# Reading a nanobody interface through its substitutions

The target is a ribosomal protein eL8/eL30/eS12/Gadd45 domain-containing protein from Selenomonadaceae.

Target sequence: MNEQKIFNLLGMAQRAGRIASGDFAVTKAVEGKKARLLLVAKDASEETRKRYRQLAAKAKIELFYLGDRELLGHCIGKDFRAVAAVLDAGFANAIAKHCRSDSDTGVD

Starting nanobody, numbered sequentially along the chain: QVQLVESGGGMVQPGGSLRLSCAASGFRLGSHNLHWVRRAPGKGPEWVSTIGGWDDDTYYADSVKGRFTISRDNAKNTLYLQMNSLKPEDTALYYCAKYAYDYYPKGDDLPYWGQGTQVTVSS

Co-folded model of the target and the binder:
Amino acid sequence: MNEQKIFNLLGMAQRAGRIASGDFAVTKAVEGKKARLLLVAKDASEETRKRYRQLAAKAKIELFYLGDRELLGHCIGKDFRAVAAVLDAGFANAIAKHCRSDSDTGVD
Amino acid sequence: QVQLVESGGGMVQPGGSLRLSCAASGFRLGSHNLHWVRRAPGKGPEWVSTIGGWDDDTYYADSVKGRFTISRDNAKNTLYLQMNSLKPEDTALYYCAKYAYDYYPKGDDLPYWGQGTQVTVSS
């Protein structure tokens, strides 16, 4: 996983207005079928990780674990964030490509 | 000193084309993410397109996909937006933008903007 490239993509997507972050906004984006990809901080609680795995599975959206709450928040210009949703297919595909290239290394 | 100067706007009929330019000074374009944003009358800023600093991957708002092409010429230190098949809803003041960092640092991250160039599409 090239985390620096992924954080750069997230910064671009946020500046494009194509990121929702935090529980309420992400849930609304998934319910409104606008979310294309979910990212969850690796240091999120087990309850939080389970919630978003279930939400992503129900909506058939890919989900990846990335960074920590500080990194995920700061790469999109926010404070700590446990979860973010990518709302644009182009950014989502680019981010997912980099996430998949490292998804089977055992880093959780 | 970072400066961005947009040009190439004008009045065109629907279906017409324009090429916008953004001349940069004080930094080299090839290492930074660069953005086009537009502001239509009575509306807030709307993201149009982005080009990545290291791989030149391009991204577009759905409303302009297939019609607009972002590019840059590193030798001229200039960003471009080729706009084809223009529609009245493309009427706006167009800005190029660059941020100090390609991702948010801790703290505020304010954009550098030019003055904008007006595009008016009407019959």
């Amino acid at each position: 996983m090239n985390e620096q490239k992924i954080f750069n993509l997230l910064g671009m997507a946020q500046r494009a207005g194509r990121i929702a972050s935090g529980d309420f906004a992400v849930t609304k984006a998934v319910e409104g079928k606008k979310a294309r990809l979910l990212l969850v901080a690796k240091d999120a609680s087990e309850e939080t990780r389970k919630r978003y795995r279930q939400l992503a599975a129900k909506a058939k959206i890919e989900l990846f674990y990335l960074g920590d709450r500080e990194l995920l928040g700061h790469c999109i210009g926010k404070d700590f964030r446990a979860v973010a949703a990518v709302l644009d297919a182009g950014f989502a595909n680019a981010i997912a490509k980099h996430c998949r290239s490292d998804s089977d290394t055992g880093v959780d | 000193q970072v400066q961005l100067v947009e040009s190439g706007g004008g009045m065109v009929q629907p279906g017409g084309s324009l090429r916008l330019s953004c001349a940069a000074s004080g930094f080299r374009l090839g290492s930074h993410n660069l953005h086009w944003v537009r502001r239509a009358p009575g509306k807030g800023p709307e993201w149009v397109s982005t080009i990545g600093g290291w791989d030149d991957d391009t991204y577009y708002a759905d409303s302009v996909k297939g019609r607009f092409t972002i590019s840059r010429d590193n030798a001229k230190n200039t960003l471009y937006l080729q706009m084809n098949s223009l529609k009245p809803e493309d009427t706006a003041l167009y800005y190029c933008a660059k941020y100090a960092y390609d991702y948010y640092p801790k703290g505020d991250d304010l954009p550098y903007w030019g003055q904008g160039t007006q595009v008016t599409v009407s019959s």

Every structure here is modelled, and every verdict on binding is a prediction drawn from those models rather than a measurement.

## Round 1: Y103D

Y103, in the binder's CDR3 loop, only grazes target F7, R15 and C75. Is Y103D a good idea or a bad one for binding? A bad one; predicted binding drops sharply, and the starting design remains the reference. The variant has no reliable pose, perhaps because a short, charged side chain suits this partly nonpolar patch poorly.

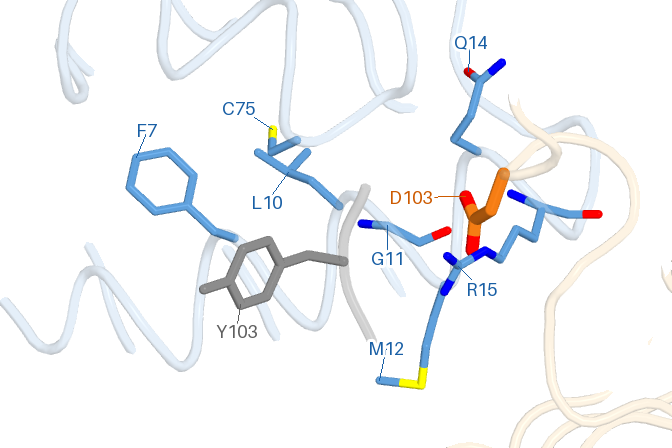
Y103D laid onto the earlier pose, with the old side chain gray, the new one orange, and target residues including F7, R15 and C75 blue. The close-ups each come from a single predicted structure, whose polar contacts are dashed; the discussion ignores those that don't recur across predictions.

## Round 2: Y101N and G107R

In CDR3, Y101 makes a backbone hydrogen bond to target R15, while G107 has no lasting contact. Do Y101N and G107R together improve or worsen binding? They improve it in the prediction, and both enter the reference.

N101 keeps the backbone bond, and R107 forms a salt bridge with target D79. Binder Y59 gains target M12, binder P105 gains G11, and binder Y104 trades Q14, R15 and I76 for H74. The new charge pair may help, but this round cannot separate the substitutions.

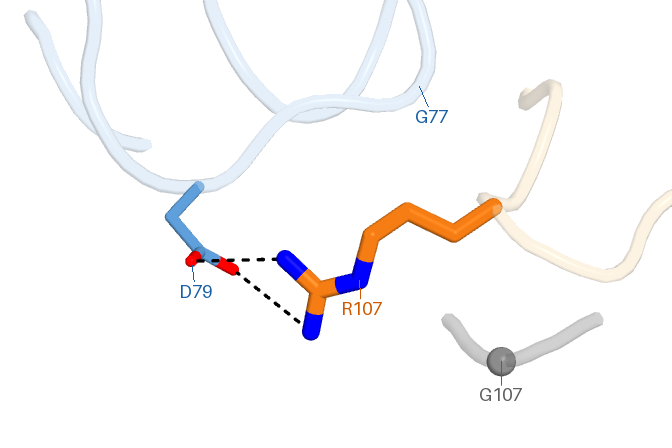
G107R beside target G77 and D79, with the old binder laid onto the new pose.

## Round 3: Y104F

Y104 in CDR3 now rests against target H74. Does Y104F make the binder stickier? Yes, it is predicted to be stickier, and F104 is carried forward. The ring contacts target F7 and C75 as well as H74, suggesting that it settles into this largely nonpolar patch more easily without a hydroxyl.

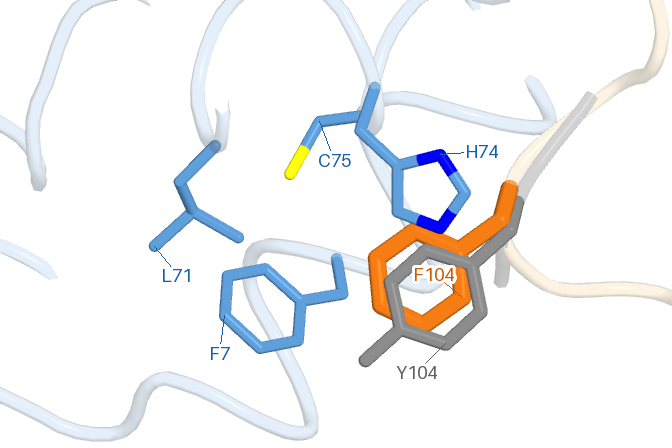
Y104F among target F7, L71, H74 and C75.

## Round 4: D102S

D102 in CDR3 makes a backbone hydrogen bond to target R15. Good idea or bad to try D102S? Bad; computed binding falls steeply, so D102 stays. No convincing pose emerges. Serine could make the same backbone bond, so that contact does not explain the loss.

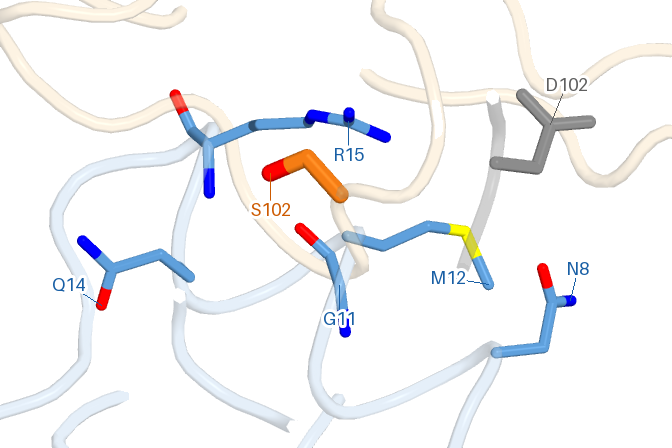
D102S laid onto the earlier pose, near target N8, M12 and R15.

## Round 5: R107G

R107 in CDR3 pairs with target D79. Can you tell whether R107G improves or worsens binding? It greatly worsens predicted binding, and the reference keeps arginine. Glycine makes no lasting contact, and binder P105 loses target G11, Q14 and R15. This reversal isolates R107, which may both supply a charge pair and hold the neighboring loop in place.

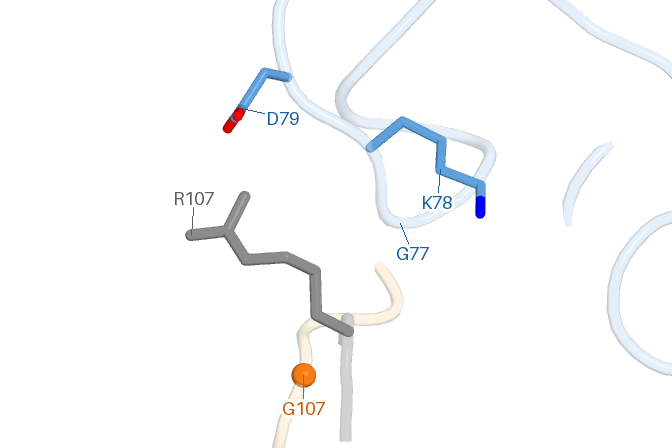
R107G beside target G77, K78 and D79.

## Round 6: Y99H

Y99 in CDR3 lies against target R15. Does Y99H make the binder stickier? No, far less sticky in the model, so it is set aside. Histidine still meets R15, while binder P105 gains target I76 and binder Y103 loses F7. Tyrosine's larger ring probably supports the arginine better.

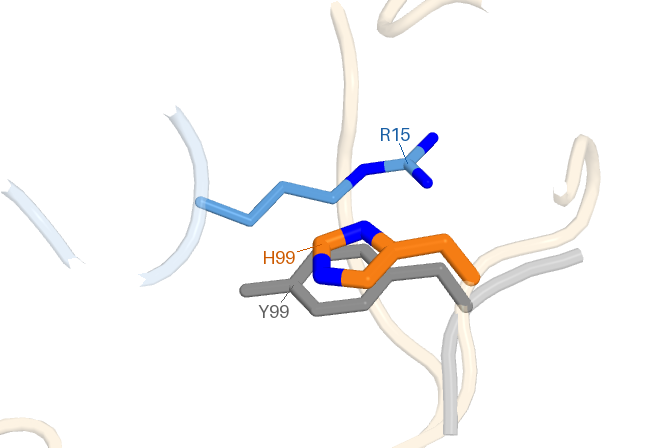
Y99H next to target R15.

## Round 7: Y59P

Y59 in CDR2 spreads across target L9, M12, G90, F91 and A94. Is Y59P a good idea for binding? No, a bad one; expected affinity plunges, and Y59 stays. The variant cannot be placed with confidence. Proline likely covers too little of this hydrophobic surface and may also distort the backbone.

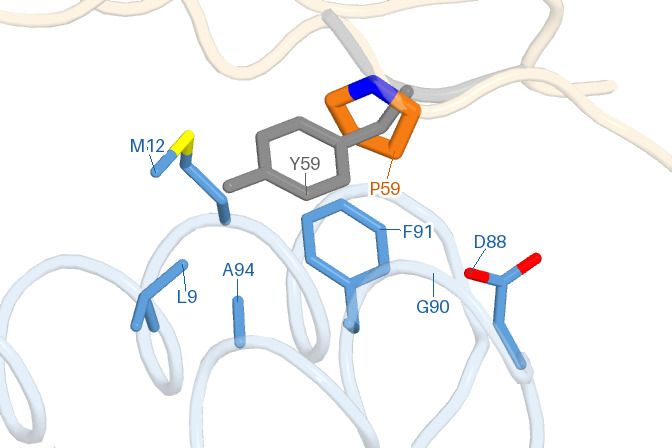
Y59P laid onto the earlier pose, near target L9, M12, F91 and A94.

## Round 8: Y99D

Back in CDR3, Y99 still leans on target R15. Does Y99D improve or worsen binding? It worsens predicted binding severely and is dropped. Although aspartate could in principle pair with arginine, no dependable pose results. Together with Y99H, this suggests that the position needs a broad aromatic face.

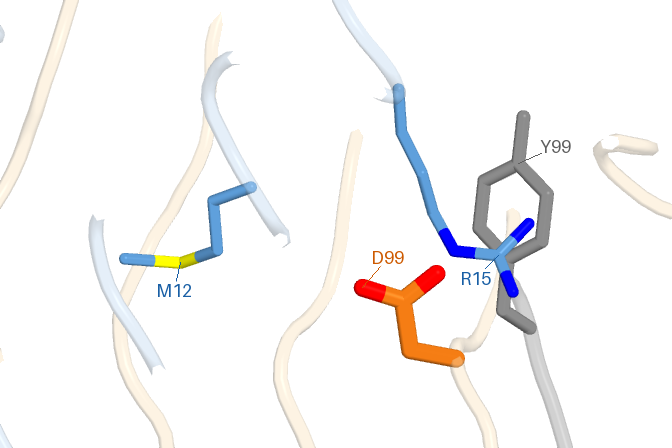
Y99D with target M12 and R15.

## Round 9: Y59V and P105S

Y59 covers the hydrophobic patch around target F91, and P105 in CDR3 touches target G11, Q14 and R15. Do Y59V and P105S make the binder stickier? No, it is predicted to be much less sticky, and neither is kept. The pose becomes uncertain. Both substitutions plausibly remove packing surface, but their shares cannot be separated here.

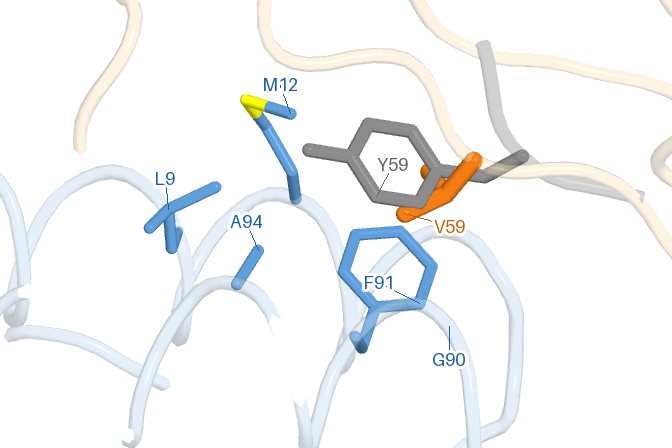
Y59V near target L9, M12, G90, F91 and A94.

## Round 10: P105S

Now only P105 changes, where it meets target G11, Q14 and R15. Is P105S alone a good idea or a bad one? Bad; modelled binding drops, and proline stays. Serine merely brushes target H74, so proline's rigid, nonpolar ring probably helps seat the loop. The milder loss suggests that Y59V added damage of its own in the previous round.

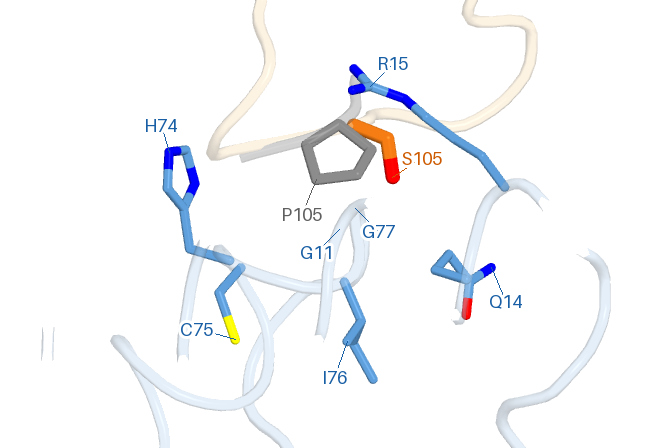
P105S with target residues including G11, Q14, R15 and H74.

## Round 11: Y103D

In the current reference, Y103 in CDR3 lies along target Q4, F7 and N8. Does Y103D improve or worsen binding in this setting? It worsens it in the prediction, by less than in round 1, and is not kept.

D103 makes a backbone hydrogen bond to target R15. Binder W47, D62 and P105 gain target D88, R36 and I76 respectively, but binder N33 loses its bond to N8 and binder T50 loses M12. The new contacts apparently cannot repay those lost along the target helix.

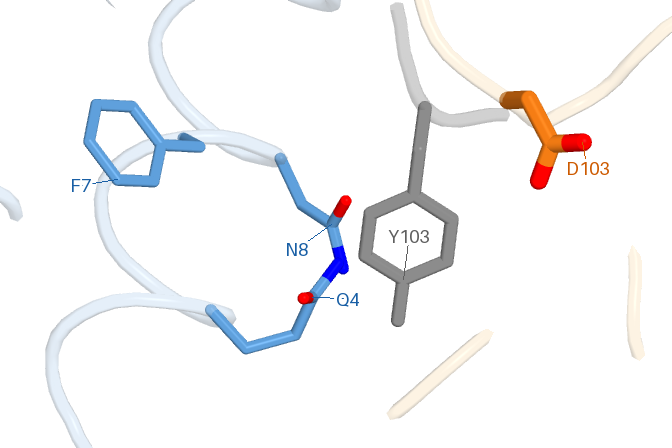
Y103D beside target Q4, F7 and N8.

## Round 12: N33D

N33 in CDR1 hydrogen-bonds to target N8 and touches M12. Does N33D make the binder stickier? No, far less sticky by prediction, so N33 stays.

D33 keeps M12 but loses the hydrogen bond, and binder Y103 leaves target F7 and N8. Gains elsewhere, including a bond from binder Y99 to the backbone of target R15, do not compensate. Asparagine's side chain can donate a hydrogen bond and aspartate's cannot, which may be the difference.

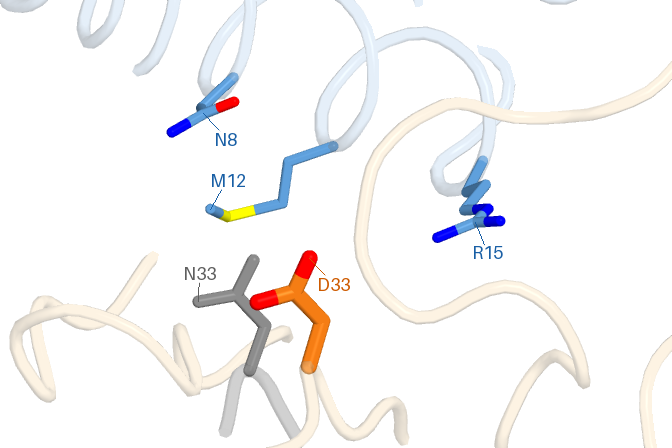
N33D with target N8, M12 and R15.

## Round 13: Y103I and D109S

In CDR3, Y103 contacts target Q4, F7 and N8, and D109 forms a salt bridge with target R15. Are Y103I and D109S a good idea or a bad one? Bad; predicted affinity falls, and both are discarded. I103 keeps the same partners, S109 has no stable one, and binder P105 swaps target G11 for C75. The missing salt bridge is a plausible cause, though neither substitution is isolated.

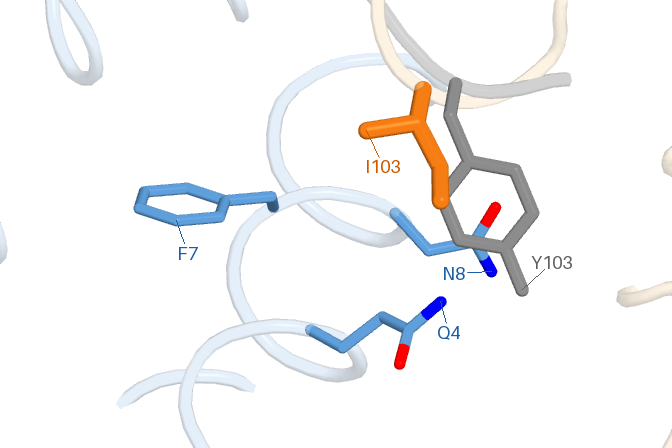
Y103I beside target Q4, F7 and N8.

## Round 14: T50E

T50 in CDR2 sits against target M12. Can you tell whether T50E improves or worsens binding? It worsens computed binding by a wide margin, so T50 remains. The model finds no trustworthy pose, possibly because glutamate is too long and too costly to bury beside methionine.

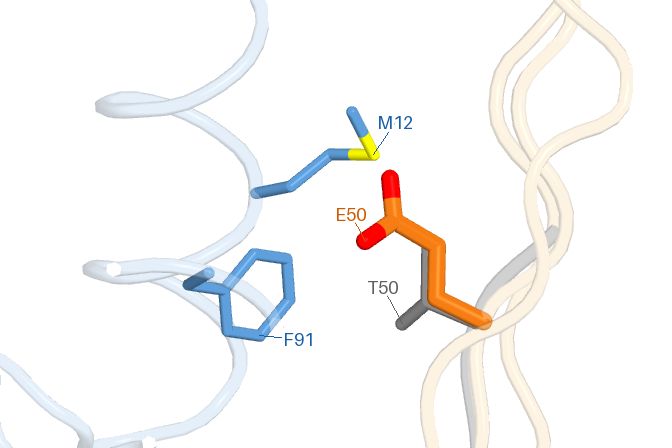
T50E laid onto the earlier pose, near target M12 and F91.

## Round 15: D109T

D109 in CDR3 offsets the positive charge of target R15. Does D109T make the binder stickier? No, much less sticky in the model, and the reference stands. Threonine holds no steady contact, and binder P105 loses target Q14. A neutral hydroxyl seems a poor replacement for the salt bridge.

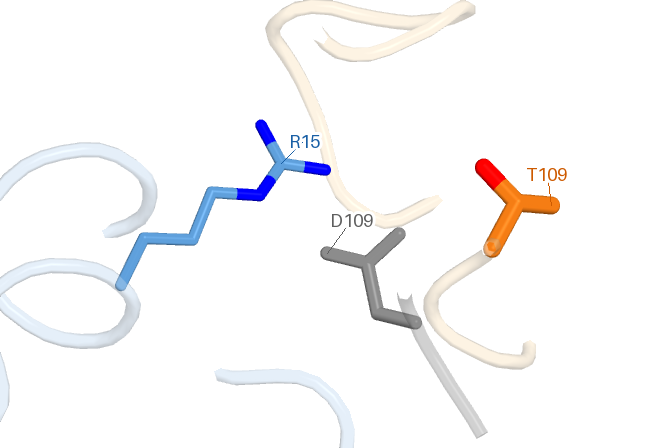
D109T next to target R15.

## Round 16: D109K

D109K reverses the charge of that same partner of target R15. Good idea or bad for binding? Bad; predicted binding drops heavily, and D109 is retained. Lysine finds no lasting partner, and the bridge from binder R107 to target D79 also disappears. All the replacements at 109 point to a need for negative charge.

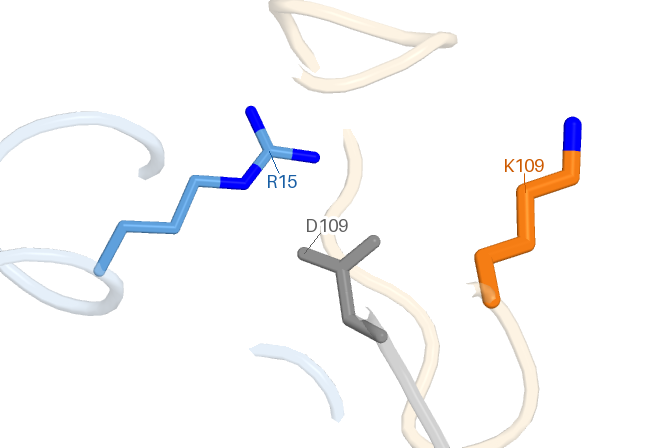
D109K next to target R15.

## Round 17: Y103R

Y103 in CDR3 still rests on target Q4, F7 and N8. Does Y103R improve or worsen binding? It improves predicted binding and becomes the reference. R103 hydrogen-bonds to Q4 while keeping F7 and N8, and binder P105 gains target I76. Arginine probably combines a long stem for packing with a hydrogen-bond donor at its tip, a pairing that aspartate and isoleucine lack.

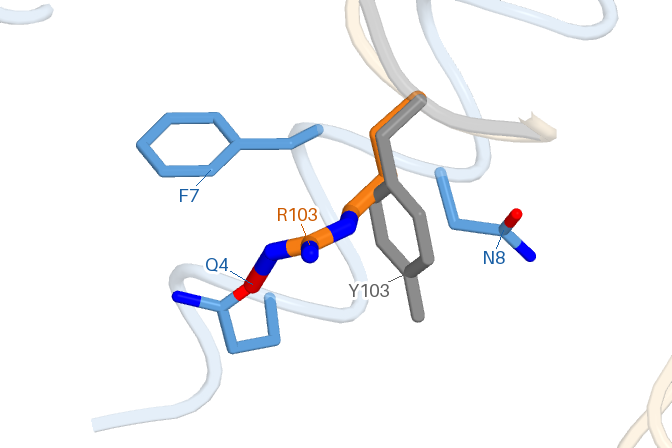
Y103R beside target Q4, F7 and N8.

## The resulting design

The best design overall carries Y101N, Y103R, Y104F and G107R. Its modelled interface is confident, and it is predicted to bind far better than the start.

Final sequence: QVQLVESGGGMVQPGGSLRLSCAASGFRLGSHNLHWVRRAPGKGPEWVSTIGGWDDDTYYADSVKGRFTISRDNAKNTLYLQMNSLKPEDTALYYCAKYANDRFPKRDDLPYWGQGTQVTVSS

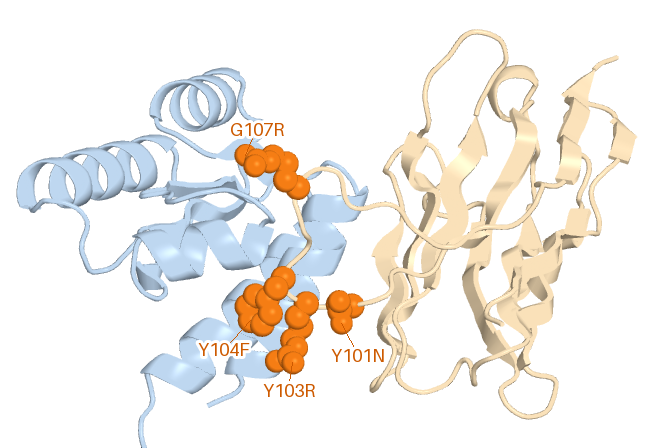
The final complex, with the target pale blue, the binder pale orange, and side chains that differ from the start as orange spheres.

## What this target wants from a binder

The predictions favor surrounding target R15 with a large aromatic ring at binder position 99, a negative charge at 109, and backbone hydrogen bonds from 101 and 102. Aspartate is strongly preferred to serine at 102, for reasons the contacts leave open.

On the hydrophobic surface around target M12 and F91, they favor a broad tyrosine at binder 59 and a small, uncharged residue at 50, alongside framework W47, which is never varied. Binder 33 does better with an amide that can bond to target N8.

Along CDR3, they favor arginine at 103 for target Q4, F7 and N8, phenylalanine at 104 for target F7, H74 and C75, and proline at 105. Arginine is also favored over glycine at 107, although its bridge to target D79 is not among the final model's contacts.

The predictions argue against acidic side chains at binder 33, 50, 99 and 103, against shrinking the residues at 59 and 99, and against removing or reversing the charge at 109.